User: The target is ribosome-recycling factor from Francisella tularensis.

Target sequence: MINDILKDAENRMKKSLEVLADDLAKIRTGRAHPDLLAHVTIDYYGVETPITQAANITVLDARTLGITPWEKGLSSKIEKAILTSDLGLNPTNLGDSLRVPMPALNEERRKELVKLVKSETEAGRVSIRNIRRDANGDIKELLKEKEITEDQAKKAEDDIQKITDKMIAQADALAAKKEQDLMAV

Starting minibinder: FSILDFSFEELDEAFKMLSDFLDRRDAGDESEEDLKEELAERVRERFGEEGFEEFYKKYFRKL

The predicted pose of the binder on its target:
Amino acid sequence: MINDILKDAENRMKKSLEVLADDLAKIRTGRAHPDLLAHVTIDYYGVETPITQAANITVLDARTLGITPWEKGLSSKIEKAILTSDLGLNPTNLGDSLRVPMPALNEERRKELVKLVKSETEAGRVSIRNIRRDANGDIKELLKEKEITEDQAKKAEDDIQKITDKMIAQADALAAKKEQDLMAV
Amino acid sequence: FSILDFSFEELDEAFKMLSDFLDRRDAGDESEEDLKEELAERVRERFGEEGFEEFYKKYFRKL
């Protein structure tokens, strides 16, 4: 009875954190991702070929893609294809590979994204606190029905509060990490 | 009207109003119905009907 209430509350709060994490992930920070180049093609022996089939594309760091062509002579073709793709990317040709930095966010857009992070995080905290209230309400109902003692109800409410504090701390950590990512770009 | 139309100061104020409501609701000394009405009135007075509708859609519906 009490353990089922505690387990249900924890599971629901974890789902709220998953939703928050998913919503924050939708807030694009300008981080490097190979999918940005998925539609770029080159002429490879007369065939229009996606560069994903002509090179290994990797994430070198948070804002930089690396491209290592399978064949030595392809670097310049791939560089030109990226430059002419209207993606706003400016690769650096290192001979055997390319380095492709991501554009920085402008200040106005960064402020908007921070507002979105704050908004989503607040929604997540509200969700977690509502789950706490539901769980505490279930405990109070068990007490009213005399299924548990006052000492058992107090212990359960303290345990629910500890779970809540842990989950709120995790929500705040997700937000802090996302804001840190926005500041790095 | 969207969340982006709020300034950072306005967001801080709205979140403080929500936090005050949640703290008082959880303390259990006041009627939850009265607290909900108070929160709605405070948000409307400070941010207007459009701001209230955005706030309600995002947060208040979950209360």
């Amino acid at each position: 009875m009490i353990n089922d209430i505690l387990k249900d509350a924890e599971n629901r709060m974890k789902k709220s954190l998953e939703v928050l994490a998913d919503d924050l992930a939708k807030i694009r920070t300008g981080r490097a991702h190979p999918d940005l180049l998925a539609h770029v093609t080159i002429d490879y022996y007369g065939v229009e070929t996606p560069i994903t089939q002509a090179a290994n594309i990797t994430v070198l760091d948070a804002r930089t893609l690396g491209i290592t062509p399978w064949e030595k002579g392809l670097s310049s073709k791939i560089e030109k294809a990226i430059l002419t793709s209207d993606l706003g990317l400016n690769p650096t040709n290192l001979g055997d590979s390319l380095r492709v930095p991501m554009p920085a966010l402008n200040e106005e857009r960064r402020k908007e994204l921070v507002k979105l992070v704050k908004s989503e995080t607040e929604a997540g905290r509200v969700s977690i606190r509502n789950i706490r209230r539901d769980a505490n309400g279930d405990i109070k109902e068990l007490l009213k029905e005399k299924e548990i003692t006052e000492d058992q109800a107090k212990k359960a409410e303290d345990d629910i509060q500890k779970i809540t504090d842990k989950m709120i701390a995790q929500a705040d950590a997700l937000a802090a990490k996302k804001e840190q990512d926005l500041m790095a770009v | 009207f969207s969340i982006l139309d709020f300034s950072f100061e306005e967001l801080d104020e709205a979140f403080k109003m929500l936090s005050d409501f949640l703290d008082r609701r959880d303390a259990g000394d006041e009627s939850e119905e009265d607290l909900k009405e108070e929160l709605a009135e405070r948000v409307r007075e400070r941010f207007g009907e459009e701001g209230f509708e955005e706030f309600y859609k995002k947060y208040f519906r979950k209360l």

All structures and outcomes here are model predictions, untested by experiment.

How does the binder fare with I3→L in its opening loop, plus F8→E and F15→N in helix 1?

Model: This variant scores far below the starting design, our baseline, and has no reliable pose. Binder F8 originally rests against target K111, V114, K115 and K118, and F15 against K118 and E122. Polar replacements probably cover those side chains' hydrocarbon portions poorly, though no substitution is isolated.

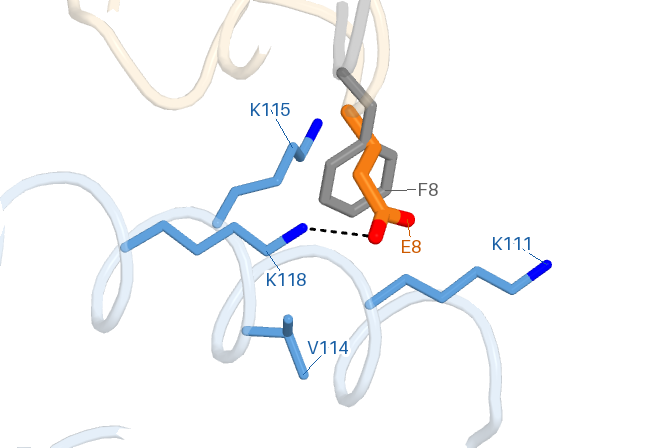
F8→E beside target K111, V114, K115 and K118, with the old side chain gray, the new orange and target residues blue. Each close-up shows one of several predicted models, with close polar atoms joined by dashes; the text counts only contacts that most of the models share.

User: What about L22→F in helix 1?

Model: It ranks far lower. Binder L22 lies against target R129, whereas the variant cannot be placed with confidence. The contacts do not explain why.

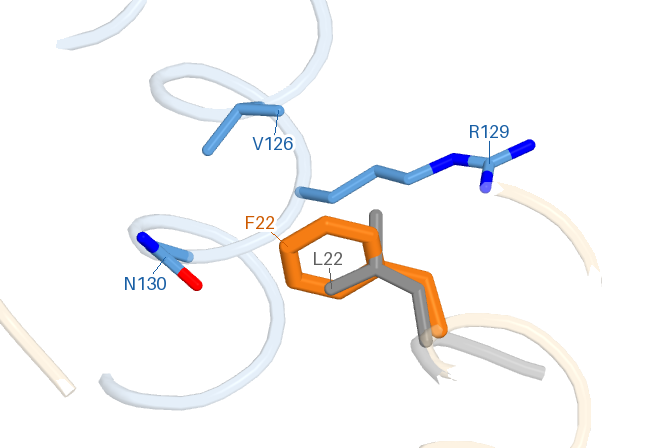
L22→F with target V126, R129 and N130.

User: And K58→Y in helix 3?

Model: The variant is predicted to bind worse. Lysine's salt bridge to target E120 gives way to a tyrosine that only grazes S119, E120 and A123. Binder D23 also loses its bridge to target R129, and Y59 its packing against target S119, so the ring may disturb the wider fit.

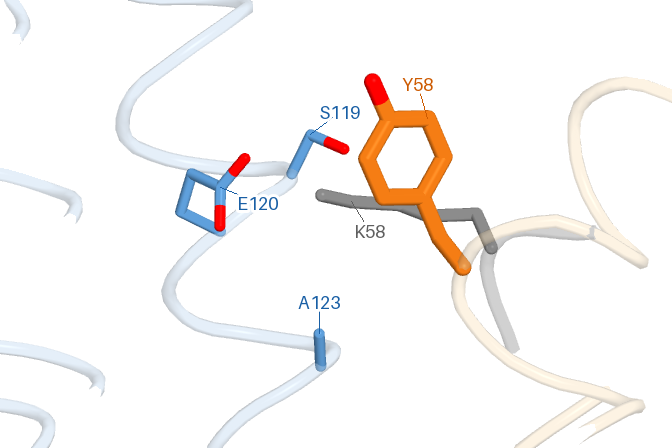
K58→Y with target S119, E120 and A123.

User: What does F6→Q do in the opening loop?

Model: It scores below the baseline. The backbone hydrogen bond to target K115 survives, but binder Y59 loses its packing on target S119 and its bond to that residue's backbone. New contacts from binder I3 and K62 apparently do not compensate, and the effect may be indirect.

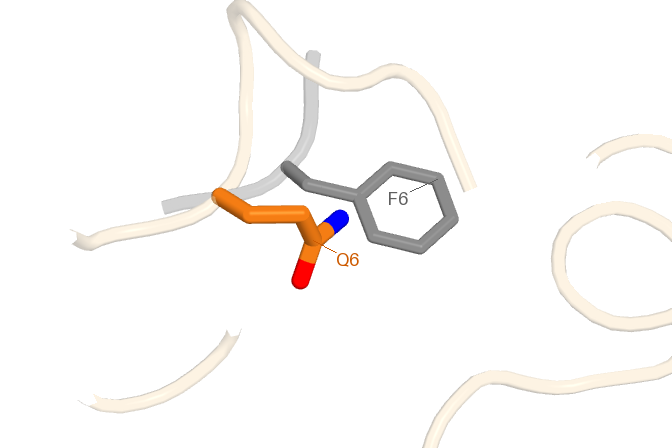
F6→Q, with no target residue close enough to draw.

User: How about L4→D in that loop with D26→K in helix 1?

Model: The pair ranks far lower, with no dependable pose. It removes a leucine lying against target E112 and L116, and reverses the charge that pairs with target R132. Either could plausibly be costly.

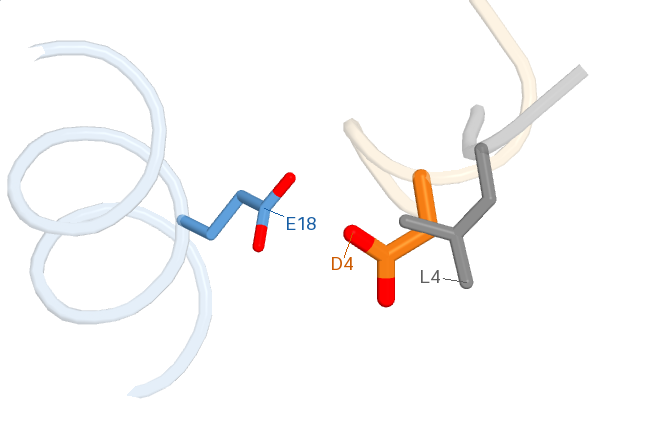
L4→D near target E18, with the old binder laid onto the new pose.

User: What if L22→F comes with Y59→F in helix 3?

Model: This scores about level with the baseline. Binder F22 reaches target V126 as well as R129, while binder L18 loses V126 and D23 loses its bridge to R129. F59 keeps tyrosine's packing against target S119, E122 and A123 without the hydrogen bonds to S119, suggesting the hydroxyl is dispensable in this combination.

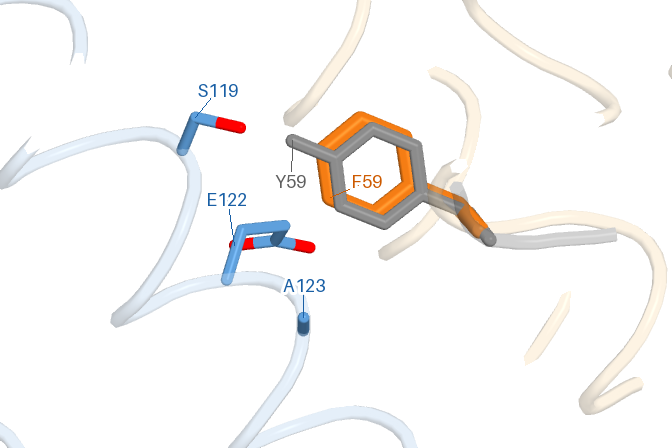
Y59→F with target S119, E122 and A123.

User: And D26→H, K58→Y and Y59→Q together?

Model: Predicted binding is far worse, and the binder's placement is uncertain. The substitutions remove the charges pairing with target R132 and E120, along with the ring covering S119, E122 and A123. Their individual costs cannot be separated.

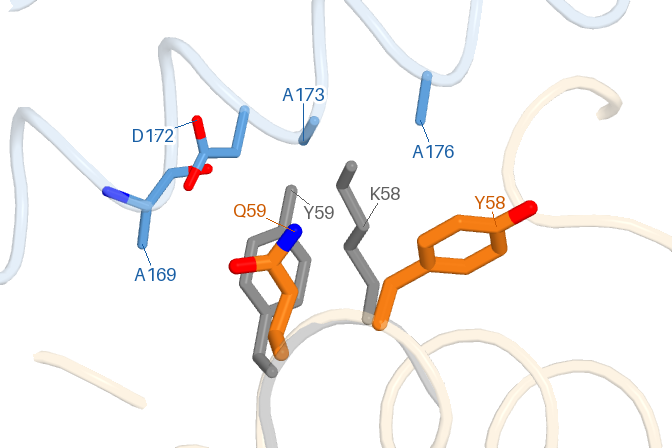
Y59→Q and K58→Y near target A169, D172, A173 and A176, with the old binder laid onto the new pose.

User: What about F1→M at the N-terminus with K62→L in helix 3?

Model: This ranks slightly higher and becomes the baseline. Binder L62 keeps the backbone hydrogen bond to target N130 and adds packing against A123 and V126, a nonpolar patch suited to leucine. Position 1 makes no lasting target contact either way, so L62 is the likelier contributor, though it is not isolated.

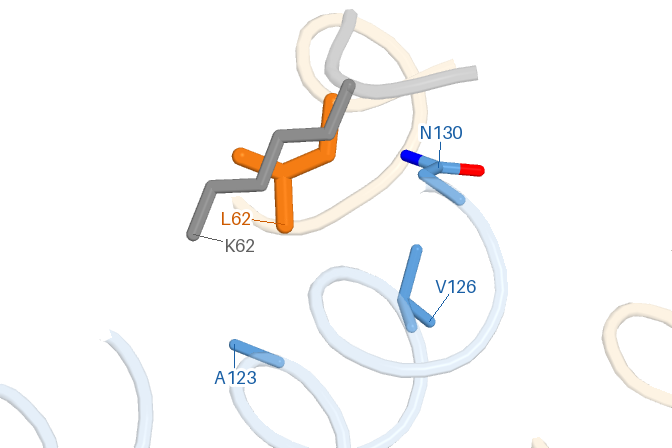
K62→L with target A123, V126 and N130.

User: How does L22→F fare on this baseline?

Model: It is predicted to bind worse. The ring adds target V126 to leucine's contact with R129, but binder L18 loses V126, D23 loses its salt bridge, and L62 loses target A123. The larger side chain seems to gain contact at other residues' expense.

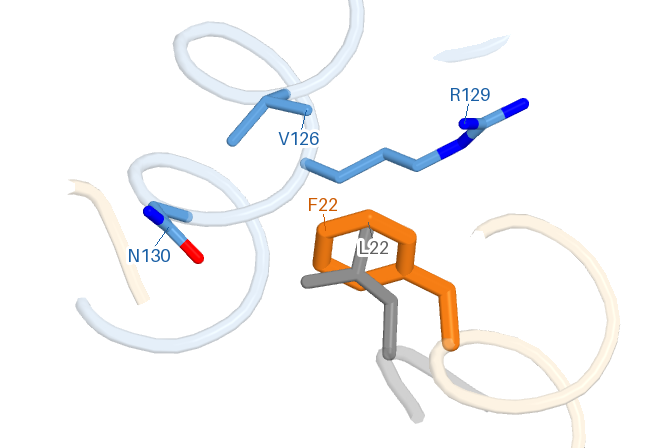
L22→F beside target V126, R129 and N130.

User: And L22→F with K58→Y and Y59→F?

Model: That variant scores far below the baseline. Binder F22 again takes over target V126 from L18, while the salt bridges to target E120 and R129 and the hydrogen bonds to S119 disappear. Binder L4 also loses its backbone bond to target K115. The polar losses may add up.

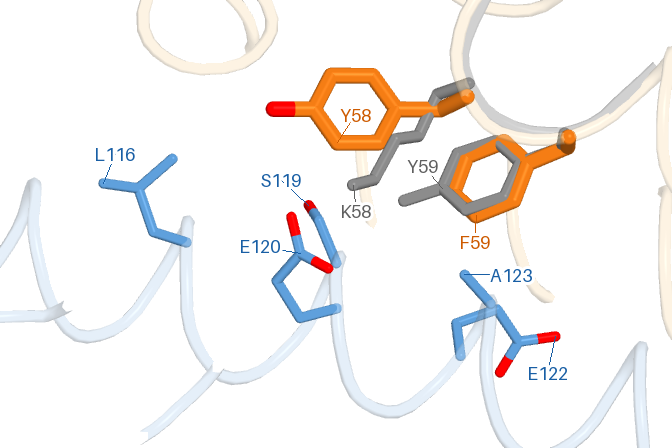
Y59→F and K58→Y with target L116, S119, E120, E122 and A123.

User: What about L22→F with K58→N?

Model: It ranks lower. Binder F22 makes the same trade, and N58 gives up the bridge to target E120, merely brushing S119 and A123. Binder F8 also loses contact with target K111.

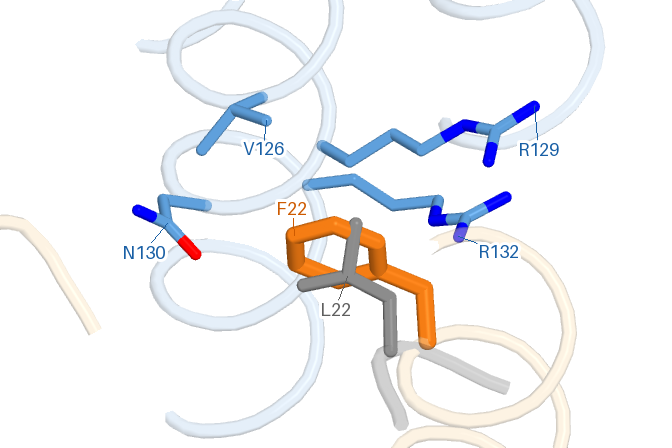
L22→F with target V126, R129, N130 and R132.

User: And K58→N alone?

Model: The ranking is essentially unchanged, and the baseline keeps K58. The bridge to target E120 is again lost, so it appears expendable. That points toward L22→F in the preceding pair, and suggests tyrosine's earlier cost involves more than lost charge.

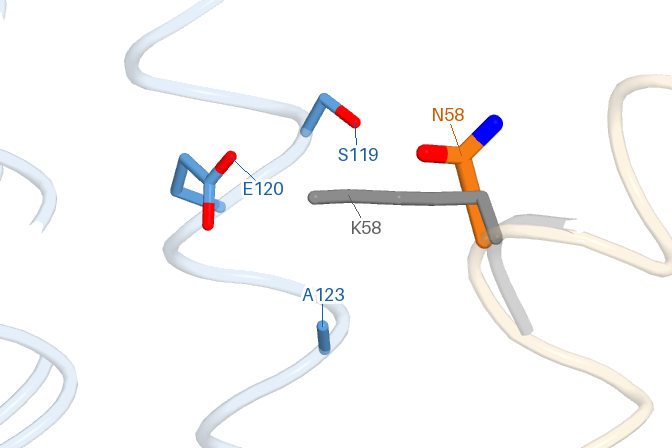
K58→N with target S119, E120 and A123.

User: How do L22→F and A27→Y, both in helix 1, fare?

Model: They score about even with the baseline and are not kept. Binder Y27 hydrogen-bonds to target Q161, where alanine has no stable contact. This may offset F22, whose gain of target V126 again comes with losses at binder L18 and D23.

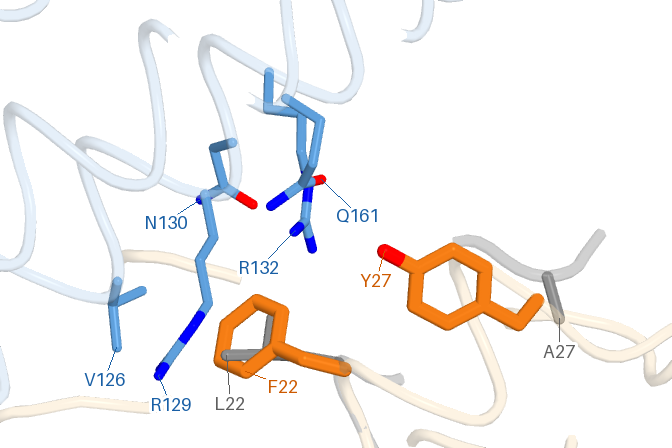
L22→F and A27→Y with target V126, R129, N130, R132 and Q161.

User: What about A14→M and L22→F in helix 1, with D29→E in the following loop?

Model: This variant is predicted to bind better, and all three substitutions enter the baseline. Binder F22 makes its familiar trade, I3 contacts target S119, and R25 bonds to the backbone of target R129. Yet all this also happens with L22→F alone, and positions 14 and 29 have no persistent target contact before or after, so the contacts leave the gain unexplained. M14 or E29 might help the binder's own fold accommodate the ring.

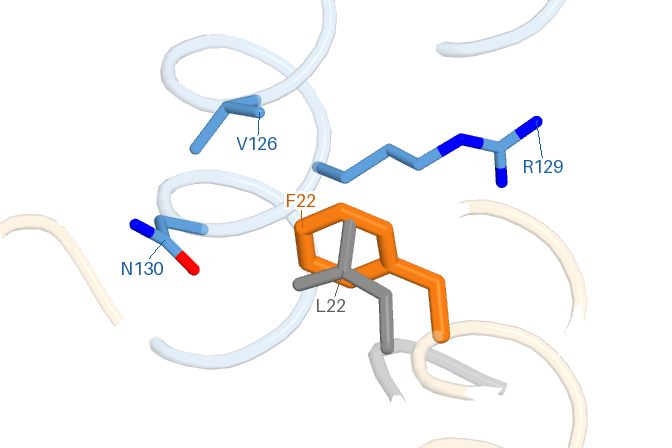
L22→F near target V126, R129 and N130.

User: And A27→Y on this baseline?

Model: It scores above the baseline and is carried forward. Unlike alanine, tyrosine reaches the target, lying against R132 and hydrogen-bonding to R132 and Q161. A flat ring with a polar tip probably suits this pair by offering both packing and bonding.

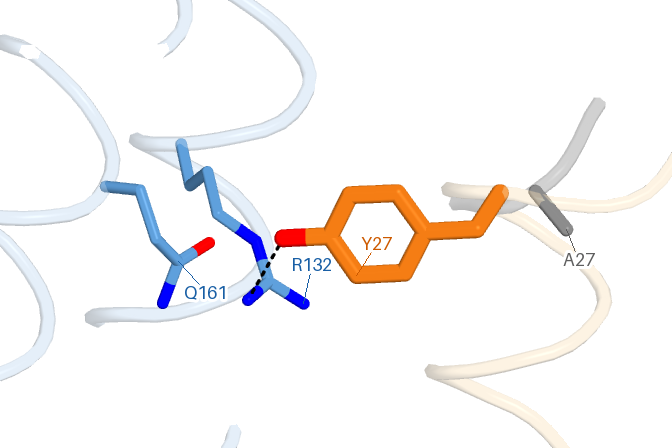
A27→Y with target R132 and Q161.

User: What happens with L4→Q, L18→K in helix 1, and Y59→K?

Model: The variant ranks far lower and lacks a trustworthy pose. The original side chains cover target E112, L116, S119, E122 and A123. Flexible polar replacements probably pack less well there, even with acidic partners available for lysine, but no single substitution can be blamed.

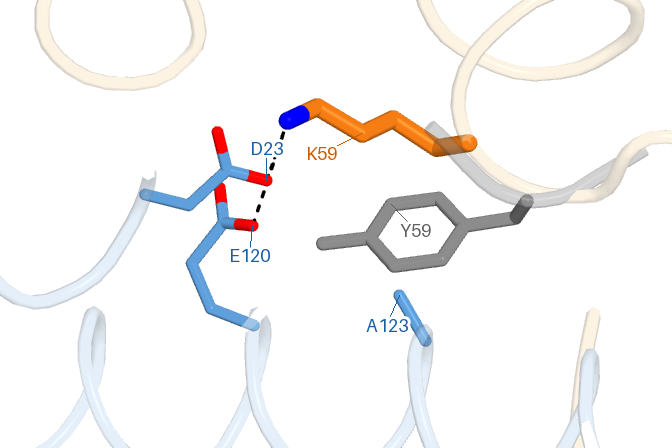
Y59→K near target D23, E120 and A123, with the old binder laid onto the new pose.

User: How about D26→W, Y59→M and L62→T?

Model: Binding is predicted to be far worse, with no convincing placement. The binder gives up its acidic partner for target R132, its ring over S119, E122 and A123, and its leucine against V126. Any of these may contribute.

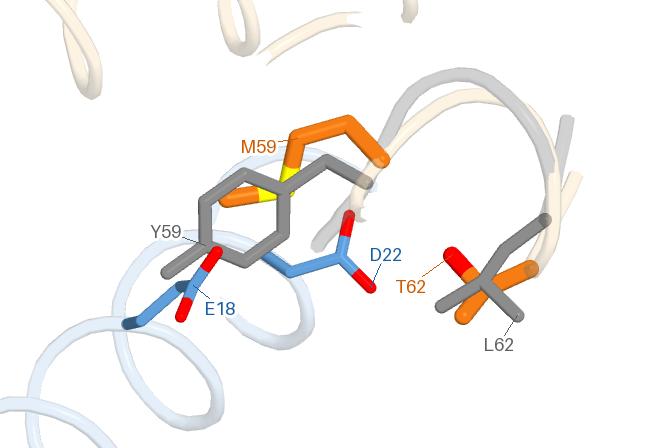
Y59→M and L62→T near target E18 and D22, with the old binder laid onto the new pose.

User: And L4→H with D26→E?

Model: This scores below the baseline. Binder H4 retains target E112 and the backbone bond to K115 but loses L116. E26 keeps the bridge to target R132, packs against it and bonds to N136, while binder Y27 loses its R132 packing and Q161 bond. Poorer hydrophobic contact or a longer acid crowding Y27 could be responsible.

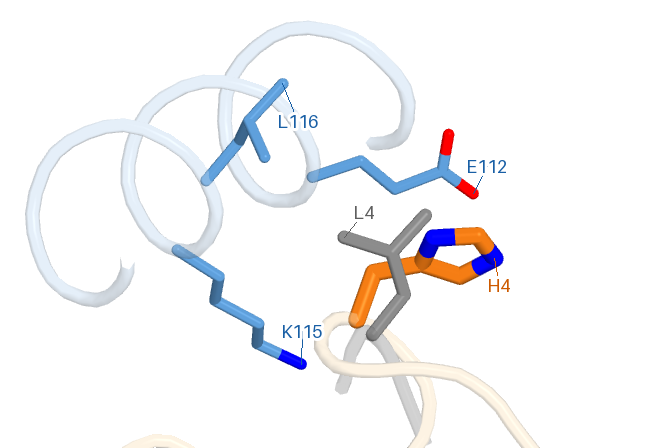
L4→H with target E112, K115 and L116.

User: Which design ranks highest, and what does this target want?

Model: The best carries F1→M, A14→M, L22→F, A27→Y, D29→E and K62→L. It ranks far above the start, with a confidently predicted interface.

Final sequence: MSILDFSFEELDEMFKMLSDFFDRRDYGEESEEDLKEELAERVRERFGEEGFEEFYKKYFRLL

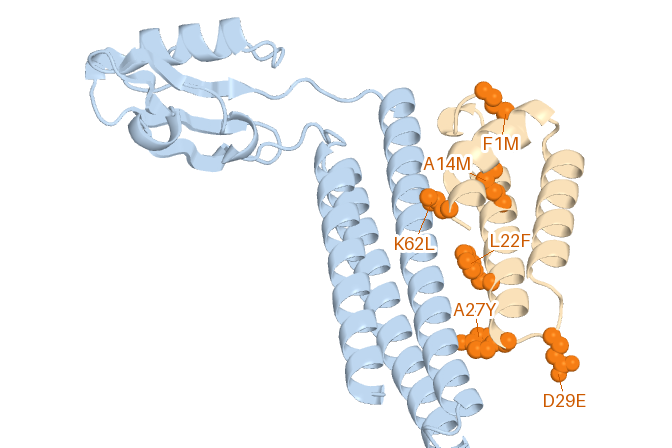
The final complex, with the target pale blue, the binder pale orange and side chains that differ from the start as orange spheres.

The predictions favor hydrophobic or aromatic side chains at binder positions 4, 8, 11, 15, 18, 59 and 62, covering the target helix from K111 to V126, although the evidence comes from contacts and grouped substitutions. Backbone bonds to target K115 and N130 flank this packing. Further along, the favored arrangement has binder R25 bonding to target N130, and the acids D26 and E32 pairing with target R132 and R133. Binder Y27, spanning target R132 and Q161, is the clearest individual gain.

The predictions tolerate lysine or asparagine at binder position 58 but disfavor tyrosine there, as well as glutamine at 6. They also disfavor F22 alone, which is part of a gain only alongside M14 and E29. Above all, they argue against replacing several packing residues with polar ones, or removing packing together with the acid facing target R132.